# Editing a nanobody against a bacterial ATP-binding protein

The surface this nanobody covers on its target, a bacterial ATP-binding protein, consists mainly of β-strands and neighbouring loops. Hydrophobic side chains line the strands, while the loops carry several acidic residues.

Target sequence: MQQGESLTLEFKSDAKCLPDCDLIAAVVSLANTNGGSLILGVEGSGEVTGLHRKHQSMQGLSAFIANKTTPPVFVEVIGHQLDDCTIAQIIVQKSRQLISTSEDLLQHRRFVVA

Starting nanobody: QVQLVESGGGLVQAGASLRLSCAASGSISDYGFHIMGWYRQAPGKQRELVAAIGSSGSGTNYADSVKGRFTISRDRAKNMVYLQMNSLKPEDTAVYYCNFRYITPLGSESSWGQGTQVTVSS

The two are predicted to dock like this:
């Protein structure tokens, strides 16, 4: 179980509540490539802006991701606190199976056609 | 690993100002997103967050008790973090610690400084 390969650390803003499809697409991308973490609540500039109130439950985020991926992706979600706000780290393991979503399939039916 | 050295503490009268400095050294460039901050611990109390700042110099965070009086800032070129403390009160008396926390694909880790004493007399 030696993880000598480069794991990805990705950042997404949640200031305007990251749309469900974008959240799931990011997780699927990590699962289908090298795995890593998606950090929710940090701007592309590196500025910490925190989680939207909709995404304050770490268990809620993990359950949502499992329900919206096929086959289900089970992630660990860790909250990191700055007293004014929280950011979420979503740890995604690389999958041996190709992972998709209903939104991913719809857009990229597209993906299979490409 | 990151090593942290605090300076700037001392004994001052209530209402005075102090500026704390934290010099970070080591392999800082090996870390991506990280958070630096100041914590304090008064005798008999738990260590508490005072102020934090993200790696880009943005994303500041302050304890309610210091808002409007304290300002955290950083100089990325010099790997320095500063805490400007104005309008000091006796209840600000504590050992102040610098903290470096970095987020990895698999979790997070922290380094701590050894602390600098701030004493505010009435």
């Amino acid at each position: 179980m030696q993880q000598g390969e480069s794991l990805t650390l990705e950042f997404k803003s949640d200031a305007k509540c990251l749309p469900d499809c974008d959240l799931i697409a990011a997780v699927v991308s990590l699962a289908n490539t090298n795995g890593g973490s998606l950090i929710l609540g940090v701007e592309g500039s590196g500025e910490v802006t925190g989680l939207h109130r909709k995404h304050q439950s770490m268990q809620g985020l993990s359950a949502f991701i499992a329900n919206k991926t096929t086959p289900p992706v089970f992630v660990e979600v860790i909250g990191h606190q700055l007293d004014d706000c929280t950011i979420a780290q979503i740890i995604v393991q690389k999958s041996r199976q190709l992972i998709s979503t209903s939104e991913d399939l719809l857009q990229h039916r597209r993906f299979v056609v490409a | 690993q990151v090593q942290l050295v605090e300076s700037g503490g001392g004994l001052v009268q209530a209402g005075a100002s102090l500026r704390l400095s934290c010099a970070a050294s080591g392999s800082i460039s090996d870390y991506g997103f990280h958070i630096m901050g100041w914590y304090r611990q008064a005798p008999g109390k738990q260590r508490e967050l005072v102020a934090a700042i993200g790696s880009s110099g943005s994303g500041t965070n302050y304890a309610d008790s210091v808002k409007g009086r304290f300002t955290i800032s950083r100089d990325r070129a010099k790997n320095m973090v500063y805490l400007q403390m104005n309008s000091l009160k006796p209840e600000d008396t504590a050992v102040y610690y610098c903290n470096f926390r970095y987020i990895t694909p698999l979790g997070s880790e922290s380094s701590w400084g050894q602390g600098t004493q701030v004493t505010v007399s009435s």

Every structure and outcome here is a computed prediction, and none is a laboratory measurement. Numbering runs sequentially along each chain, without an antibody scheme. Edited residues always belong to the binder, in its binding loops CDR1, CDR2 and CDR3. Each candidate is made from the working design, the best so far, and compared with it. The starting nanobody has no dependable predicted placement on the target.

## I35Y, R101Y, I103K and P105V

This candidate edits I35 in CDR1 and three CDR3 residues, none with known partners. It is predicted to bind worse and is dropped. Its placement is also uncertain, so contacts cannot explain the loss.

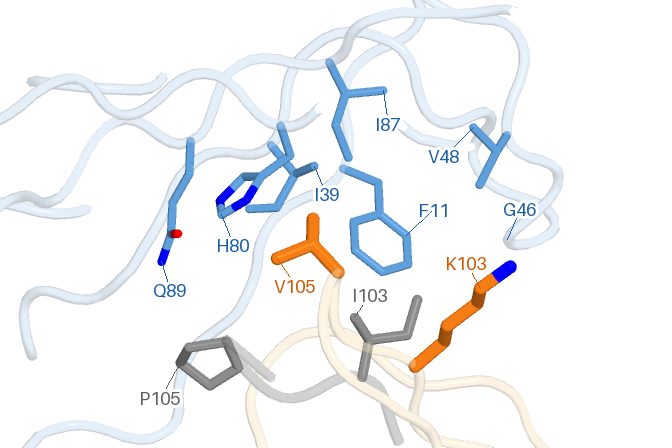
P105V and I103K near target F11, H80 and Q89, with the old binder laid onto the new pose (old side chains gray, new ones orange, target residues blue). Only one of the repeated predictions is pictured each time, with dashes for its possible hydrogen bonds; some don't hold up in repeat predictions, and the text doesn't count them.

## S56R, L106I, G107L and S108D

One edit falls in CDR2 and three in CDR3, again without known partners. The predicted binding call is a loss. No reliable pose emerges to suggest why, and the starting design stays.

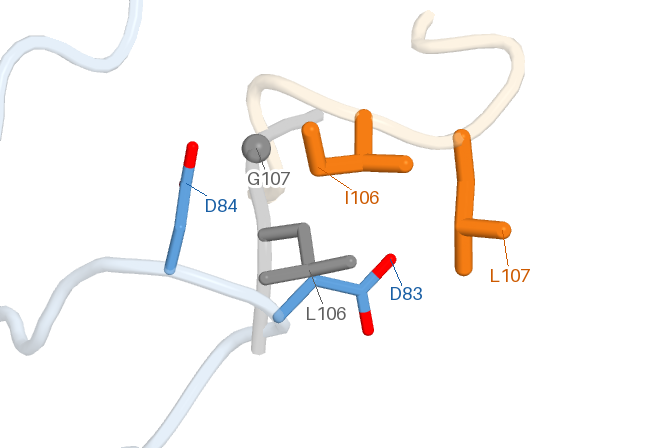
L106I and G107L near target D83 and D84, with the old binder laid onto the new pose.

## G32T and S56K

G32 in CDR1 and S56 in CDR2 have no established contacts. The variant's modelled grip is about the same as before, and it is not kept. K56 grazes target S45 and G46, while T32 finds no consistent partner.

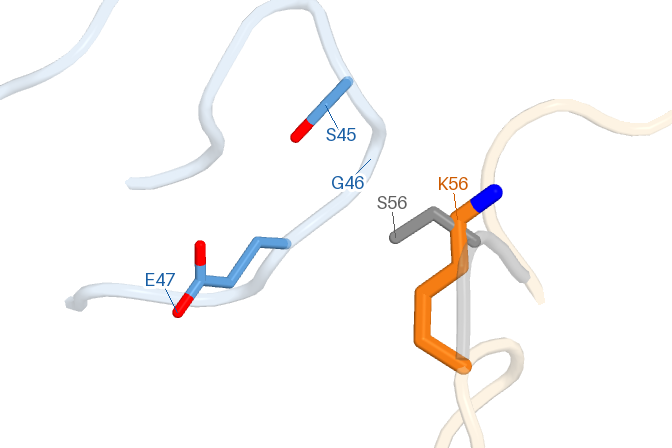
S56K beside target S45, G46 and E47.

## G54S and S56K

The same lysine now comes with a serine at another unplaced CDR2 position. Following these edits, the complex is predicted to be far more stable, and this becomes the working design.

S54 hydrogen-bonds to the backbone of target G46, and K56 lies against target F11, G44 and G46. Lysine's long hydrocarbon stem suits an aromatic ring and the exposed backbone of glycines. Since K56 brought no gain alongside T32, S54 may help seat it, though neither edit is tested alone.

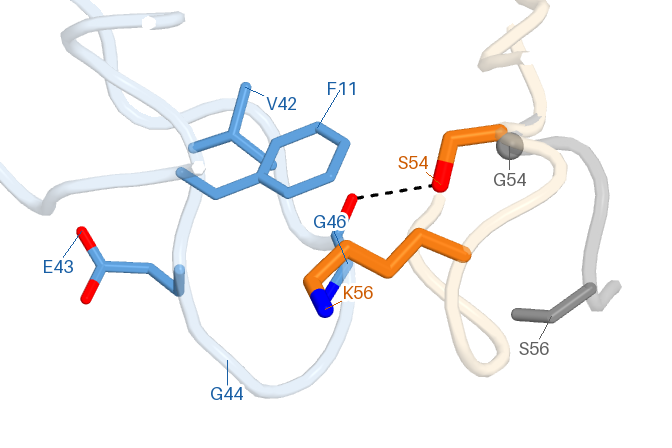
S56K and G54S near target F11, G44 and G46, with the old binder laid onto the new pose.

## Y31R, G59S and L106R

Y31 in CDR1 brushes target L9, G59 in CDR2 skims target S45 to E47, and L106 in CDR3 rests on target L7. The variant is predicted to bind worse and is dropped.

R31 has no regular partner, and R106 still meets L7. S59 contacts target E47 and hydrogen-bonds to the V48 backbone, but binder K56, S58 and N61 each lose a contact along that loop. The new bond may come at its neighbours' expense.

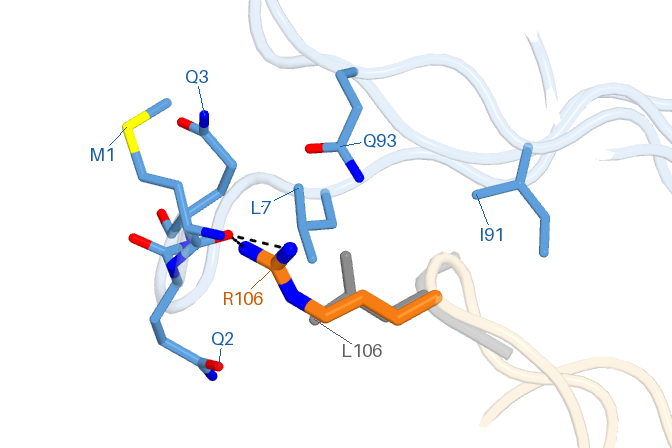
L106R near target L7, I91 and Q93.

## Y31R and G59S

Here L106 stays, and only the light contacts of Y31 and G59 are edited. The predicted call is a large loss, so the pair is discarded.

The binder shifts, bringing S59 against target L82. Despite new contacts elsewhere, S54 loses its bond to target G46, and K56 leaves target F11 and G44. Unseating CDR2 is the likely cost. The previous candidate differs only by L106R, which appears to soften the damage.

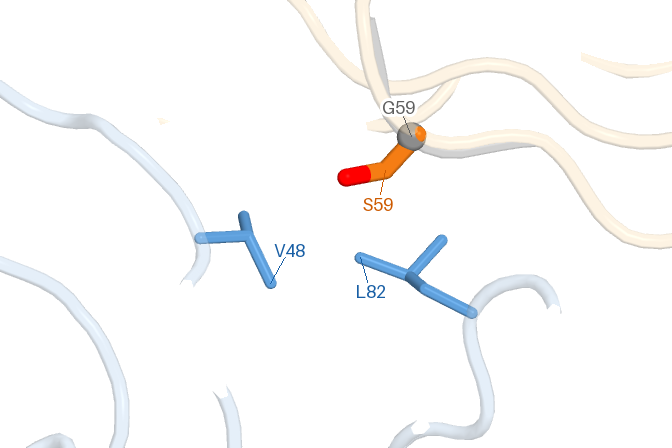
G59S near target V48 and L82, with the old binder laid onto the new pose.

## Y31R, N61K, T104I and S108A

Y31 brushes target L9, and N61 in CDR2 hydrogen-bonds to the target V48 backbone. In CDR3, T104 bonds through its backbone to target Q89, and S108 skims target I78, H80 and Q89. The modelled grip is tighter, and all four edits join the working design.

K61 now lies against target C85, bringing positive charge near acidic D83 and D84. The other edited positions keep their contacts, and binder P105 gains a backbone-to-backbone bond with target S37. Either change could help, but no edit can be credited individually.

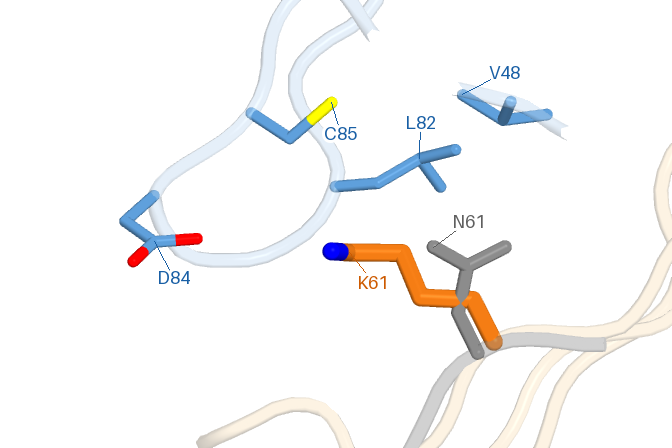
N61K near target V48, D84 and C85.

## I35P, S54A, I104L and P105N

I35 rests on target L82, S54 bonds to target G46, and I104 to target Q89. P105 covers target L7 to L9 and bonds to S37. Following these edits, the predicted complex is far less stable, and none is kept.

No dependable pose remains. Alanine lacks serine's hydroxyl, and moving proline in or out of a loop alters its shape, so several causes are plausible.

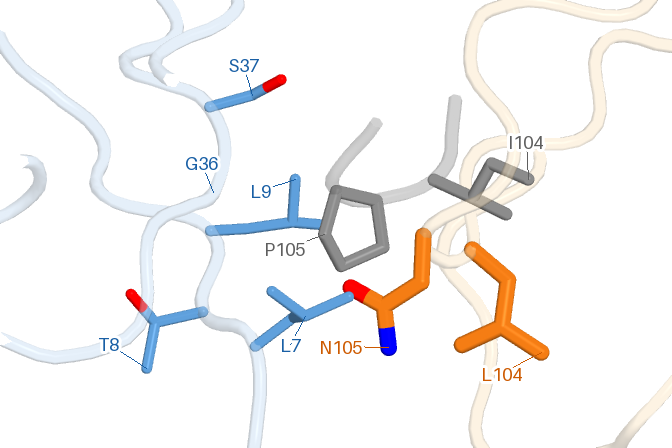
P105N and I104L near target L7, L9 and S37, with the variant laid onto the earlier pose.

## G32T and L106R

G32 lightly touches target L9, and L106 sits against target L7 and G36. The variant is predicted to bind far worse and is dropped. Its placement becomes uncertain. Threonine may restrict a CDR1 turn that glycine permits, but the two edits are not separated.

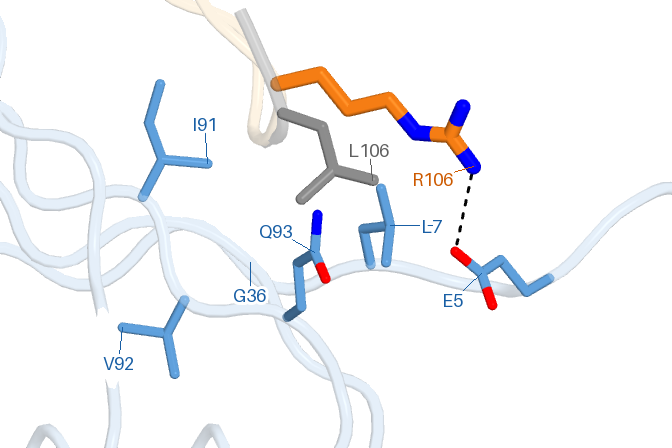
L106R near target L7, G36 and I91.

## K56Q and L106Y

K56 spans target F11, G44 and G46, while L106 contacts target L7 and G36. The predicted call is a large loss, and the working design stands.

Q56 retains only F11, and Y106 merely grazes target I91 and Q93. Binder P105 also loses its backbone pairing with target S37. Shorter, uncharged glutamine may cover the glycine loop less well, although CDR3 suffers too.

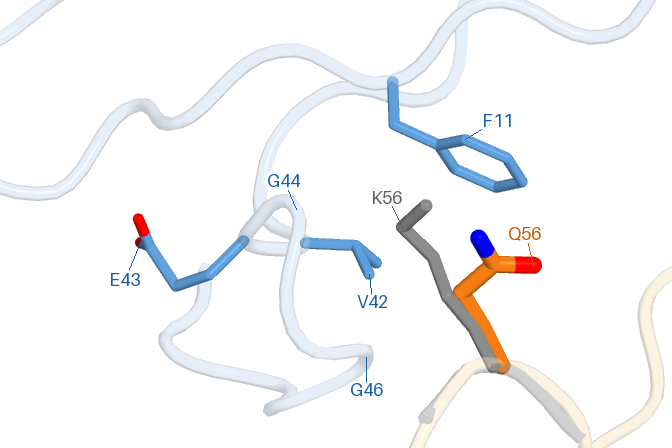
K56Q near target F11, G44 and G46.

## G32T, G59S and L106R

G32 and G59 lightly touch target L9 and the S45 loop respectively, and L106 meets target L7 and G36. The modelled grip is far looser, and the candidate is set aside.

The binder shifts, with S59 against target L82 and R106 against L7. S54 loses target G46 and K56 loses target F11. This resembles the displacement with Y31R and G59S, again suggesting that CDR2's seating matters.

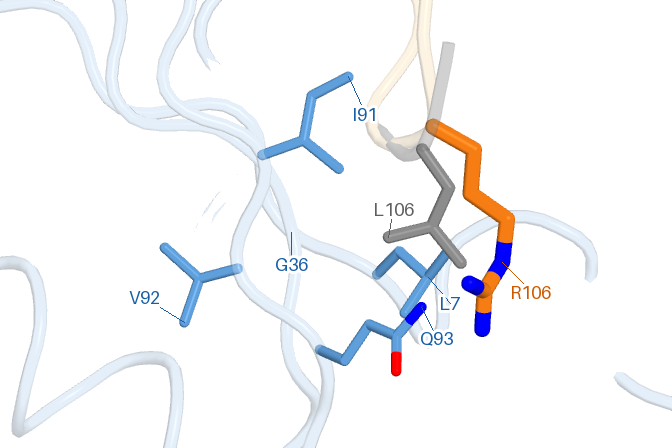
L106R near target L7, G36 and Q93.

## K56S, I104T and A108R

K56 covers target F11 and the glycine loop, I104 bonds to target Q89, and A108 skims target I78, H80 and Q89. Following these edits, the complex is predicted to be far less stable, and they are discarded.

No reliable placement survives. T104 was tolerated earlier, so suspicion falls on losing lysine's reach or adding a bulky arginine.

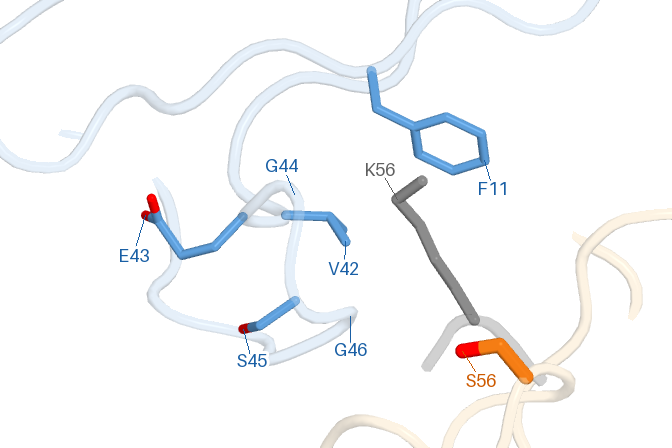
K56S near target F11, G44 and G46, with the variant laid onto the earlier pose.

## I35K, P105S and G107I

I35 contacts target L82, P105 contacts target L7 to L9 and S37, and the G107 backbone bonds to target Q89. The variant is predicted to bind far worse and is dropped.

Its pose is unresolved. Charge beside a leucine, a more flexible CDR3 or crowding at the former glycine could each contribute.

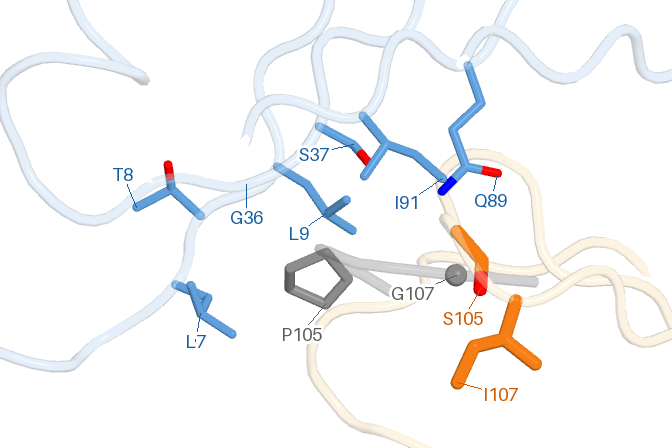
P105S and G107I near target L7, S37 and Q89, with the variant laid onto the earlier pose.

## G32P and L106F

G32 brushes target L9, and L106 rests against target L7 and G36. The predicted call is a loss, so neither edit stays.

P32 has no consistent partner, while F106 reaches target G35, G36, I91 and Q93. The binder moves and gains other contacts, but loses its hold on target L82 and D83 and the S54 bond to target G46. Broader local contact apparently fails to repay these losses.

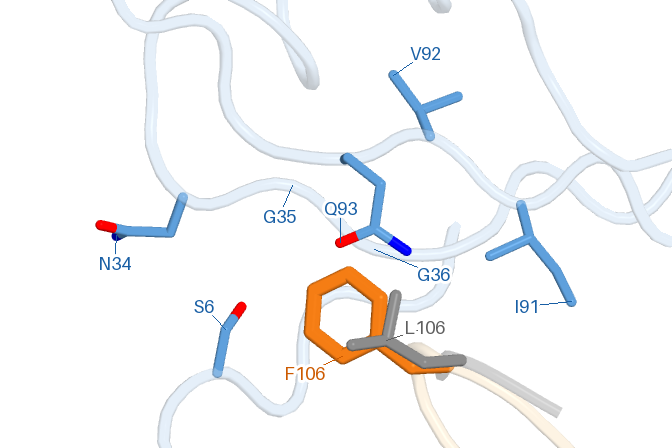
L106F near target G35, G36, I91 and Q93.

## G59S, R101W and L106R

G59 skims target S45 to E47. R101 in CDR3 lies against target H80 and bonds to the Q81 backbone, while L106 contacts target L7 and G36. The modelled grip is tighter, and all three edits enter the working design.

S59 settles against target G46, and W101 covers target H80 and L82, a good match for its broad ring. R106 forms a salt bridge with target E76 and lies along I91. Binder P105 now bonds through its backbone to target Q89, and framework Y39 bonds to target D83, while binder I35 and I103 lose contact with L82 and H80 respectively.

G59S and L106R both appeared in losing candidates. W101 may favor an arrangement that suits them, though it is never tested alone.

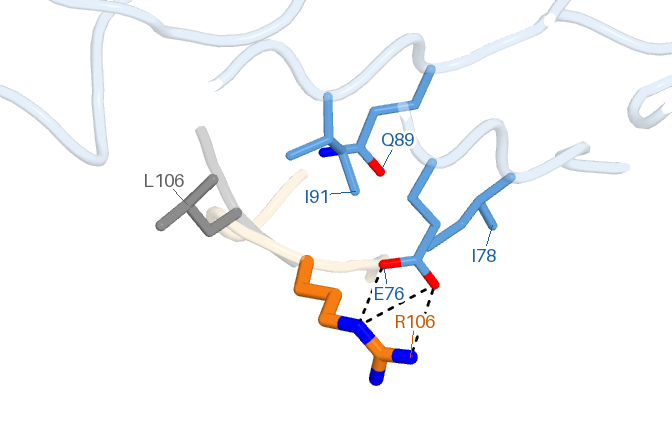
L106R near target E76, Q89 and I91, with the old binder laid onto the new pose.

## K56H, P105S and G107T

K56 lies across target F11, G44 and G46, and the backbones of P105 and G107 bond to target Q89. Following these edits, the predicted complex is far less stable, and they are not kept.

No trustworthy pose remains. Histidine lacks lysine's reach, and the CDR3 edits may disturb the backbone shape that meets Q89.

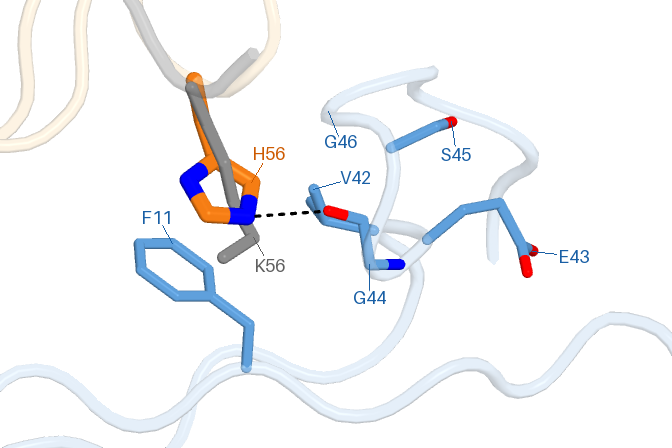
K56H near target F11, G44 and G46.

## F33L, S54V and P105Y

F33 in CDR1 rests on target F11 and V42, S54 bonds to target G46, and P105 to target Q89. The variant is predicted to bind worse and is dropped.

L33 keeps both partners. Y105 keeps the backbone bond and adds target E5 and L7, so that bond does not require proline. V54 contacts target V48 but no longer bonds to G46, which may explain the loss, as may the smaller side chain at 33.

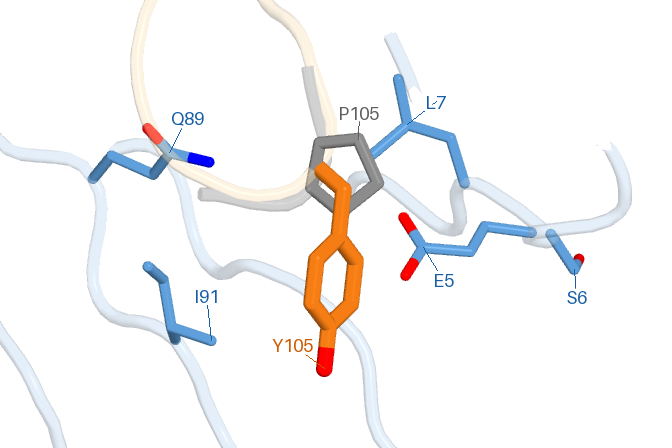
P105Y near target E5, L7 and Q89.

## F33Y, I104V, R106A and A108S

F33 contacts target F11 and V42, I104 bonds to target Q89, R106 pairs with target E76, and A108 grazes target H80. The predicted call is a large loss, and the working design stands.

The placement becomes unreliable. Alanine cannot form the salt bridge, and tyrosine brings a hydroxyl toward a hydrophobic patch, but the causes remain entangled.

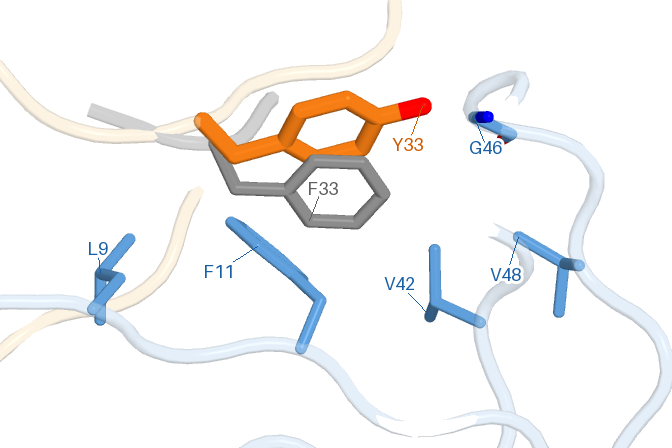
F33Y near target L9, F11 and V42, with the variant laid onto the earlier pose.

## G57Y, P105L and G107A

G57 in CDR2 just reaches target S45, while P105 and G107 make backbone bonds to target Q89. The modelled grip is far looser, and the edits are discarded.

There is no dependable pose to inspect. Replacing two glycines and a proline could reshape both loops.

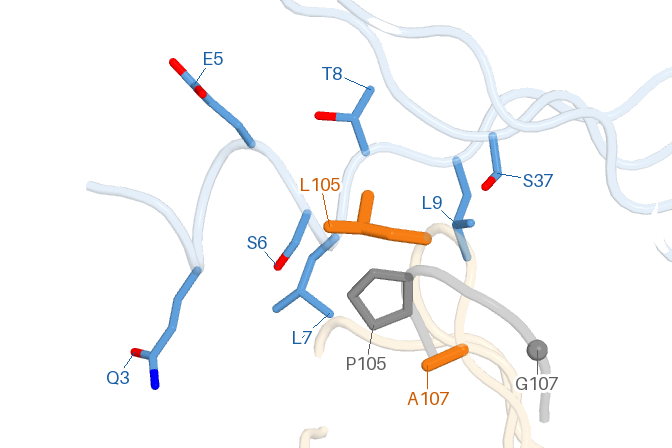
P105L and G107A near target L7, L9 and S37, with the variant laid onto the earlier pose.

## What this target wants from a binder

The best design overall carries Y31R, G54S, S56K, G59S, N61K, R101W, T104I, L106R and S108A. It is predicted to bind far better than the start, with moderate confidence in its interface.

Final nanobody: QVQLVESGGGLVQAGASLRLSCAASGSISDRGFHIMGWYRQAPGKQRELVAAISSKGSSTKYADSVKGRFTISRDRAKNMVYLQMNSLKPEDTAVYYCNFWYIIPRGAESSWGQGTQVTVSS

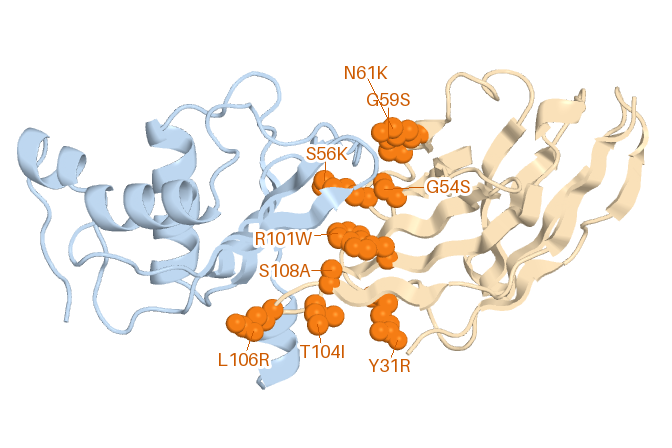
The whole final complex, with the target pale blue, the binder pale orange and side chains that differ from the start as orange spheres.

In CDR2, the predictions favor a small hydrogen-bonding residue at 54 for the target G46 backbone, and a long lysine at 56 across target F11 and the glycine loop. Binder S59 also rests against G46.

They favor hydrophobic side chains over the strands, with binder F33 on target F11 and V42, W101 on target H80 and L82, and I103 on target L9 and Q89. Positive charges meet the acidic positions, binder R106 pairing with target E76 and K61 with target D84. Framework Y39 and L49 contact target D83.

In CDR3, the favored shape presents the backbones of 104, 105 and 107 to target Q89. Every candidate replacing P105 or G107 fares worse, as does every one that removes S54 or K56, though always alongside other edits. The predictions therefore argue against reshaping these loops, and against gaining contacts at the cost of CDR2's hold on target F11 and G46.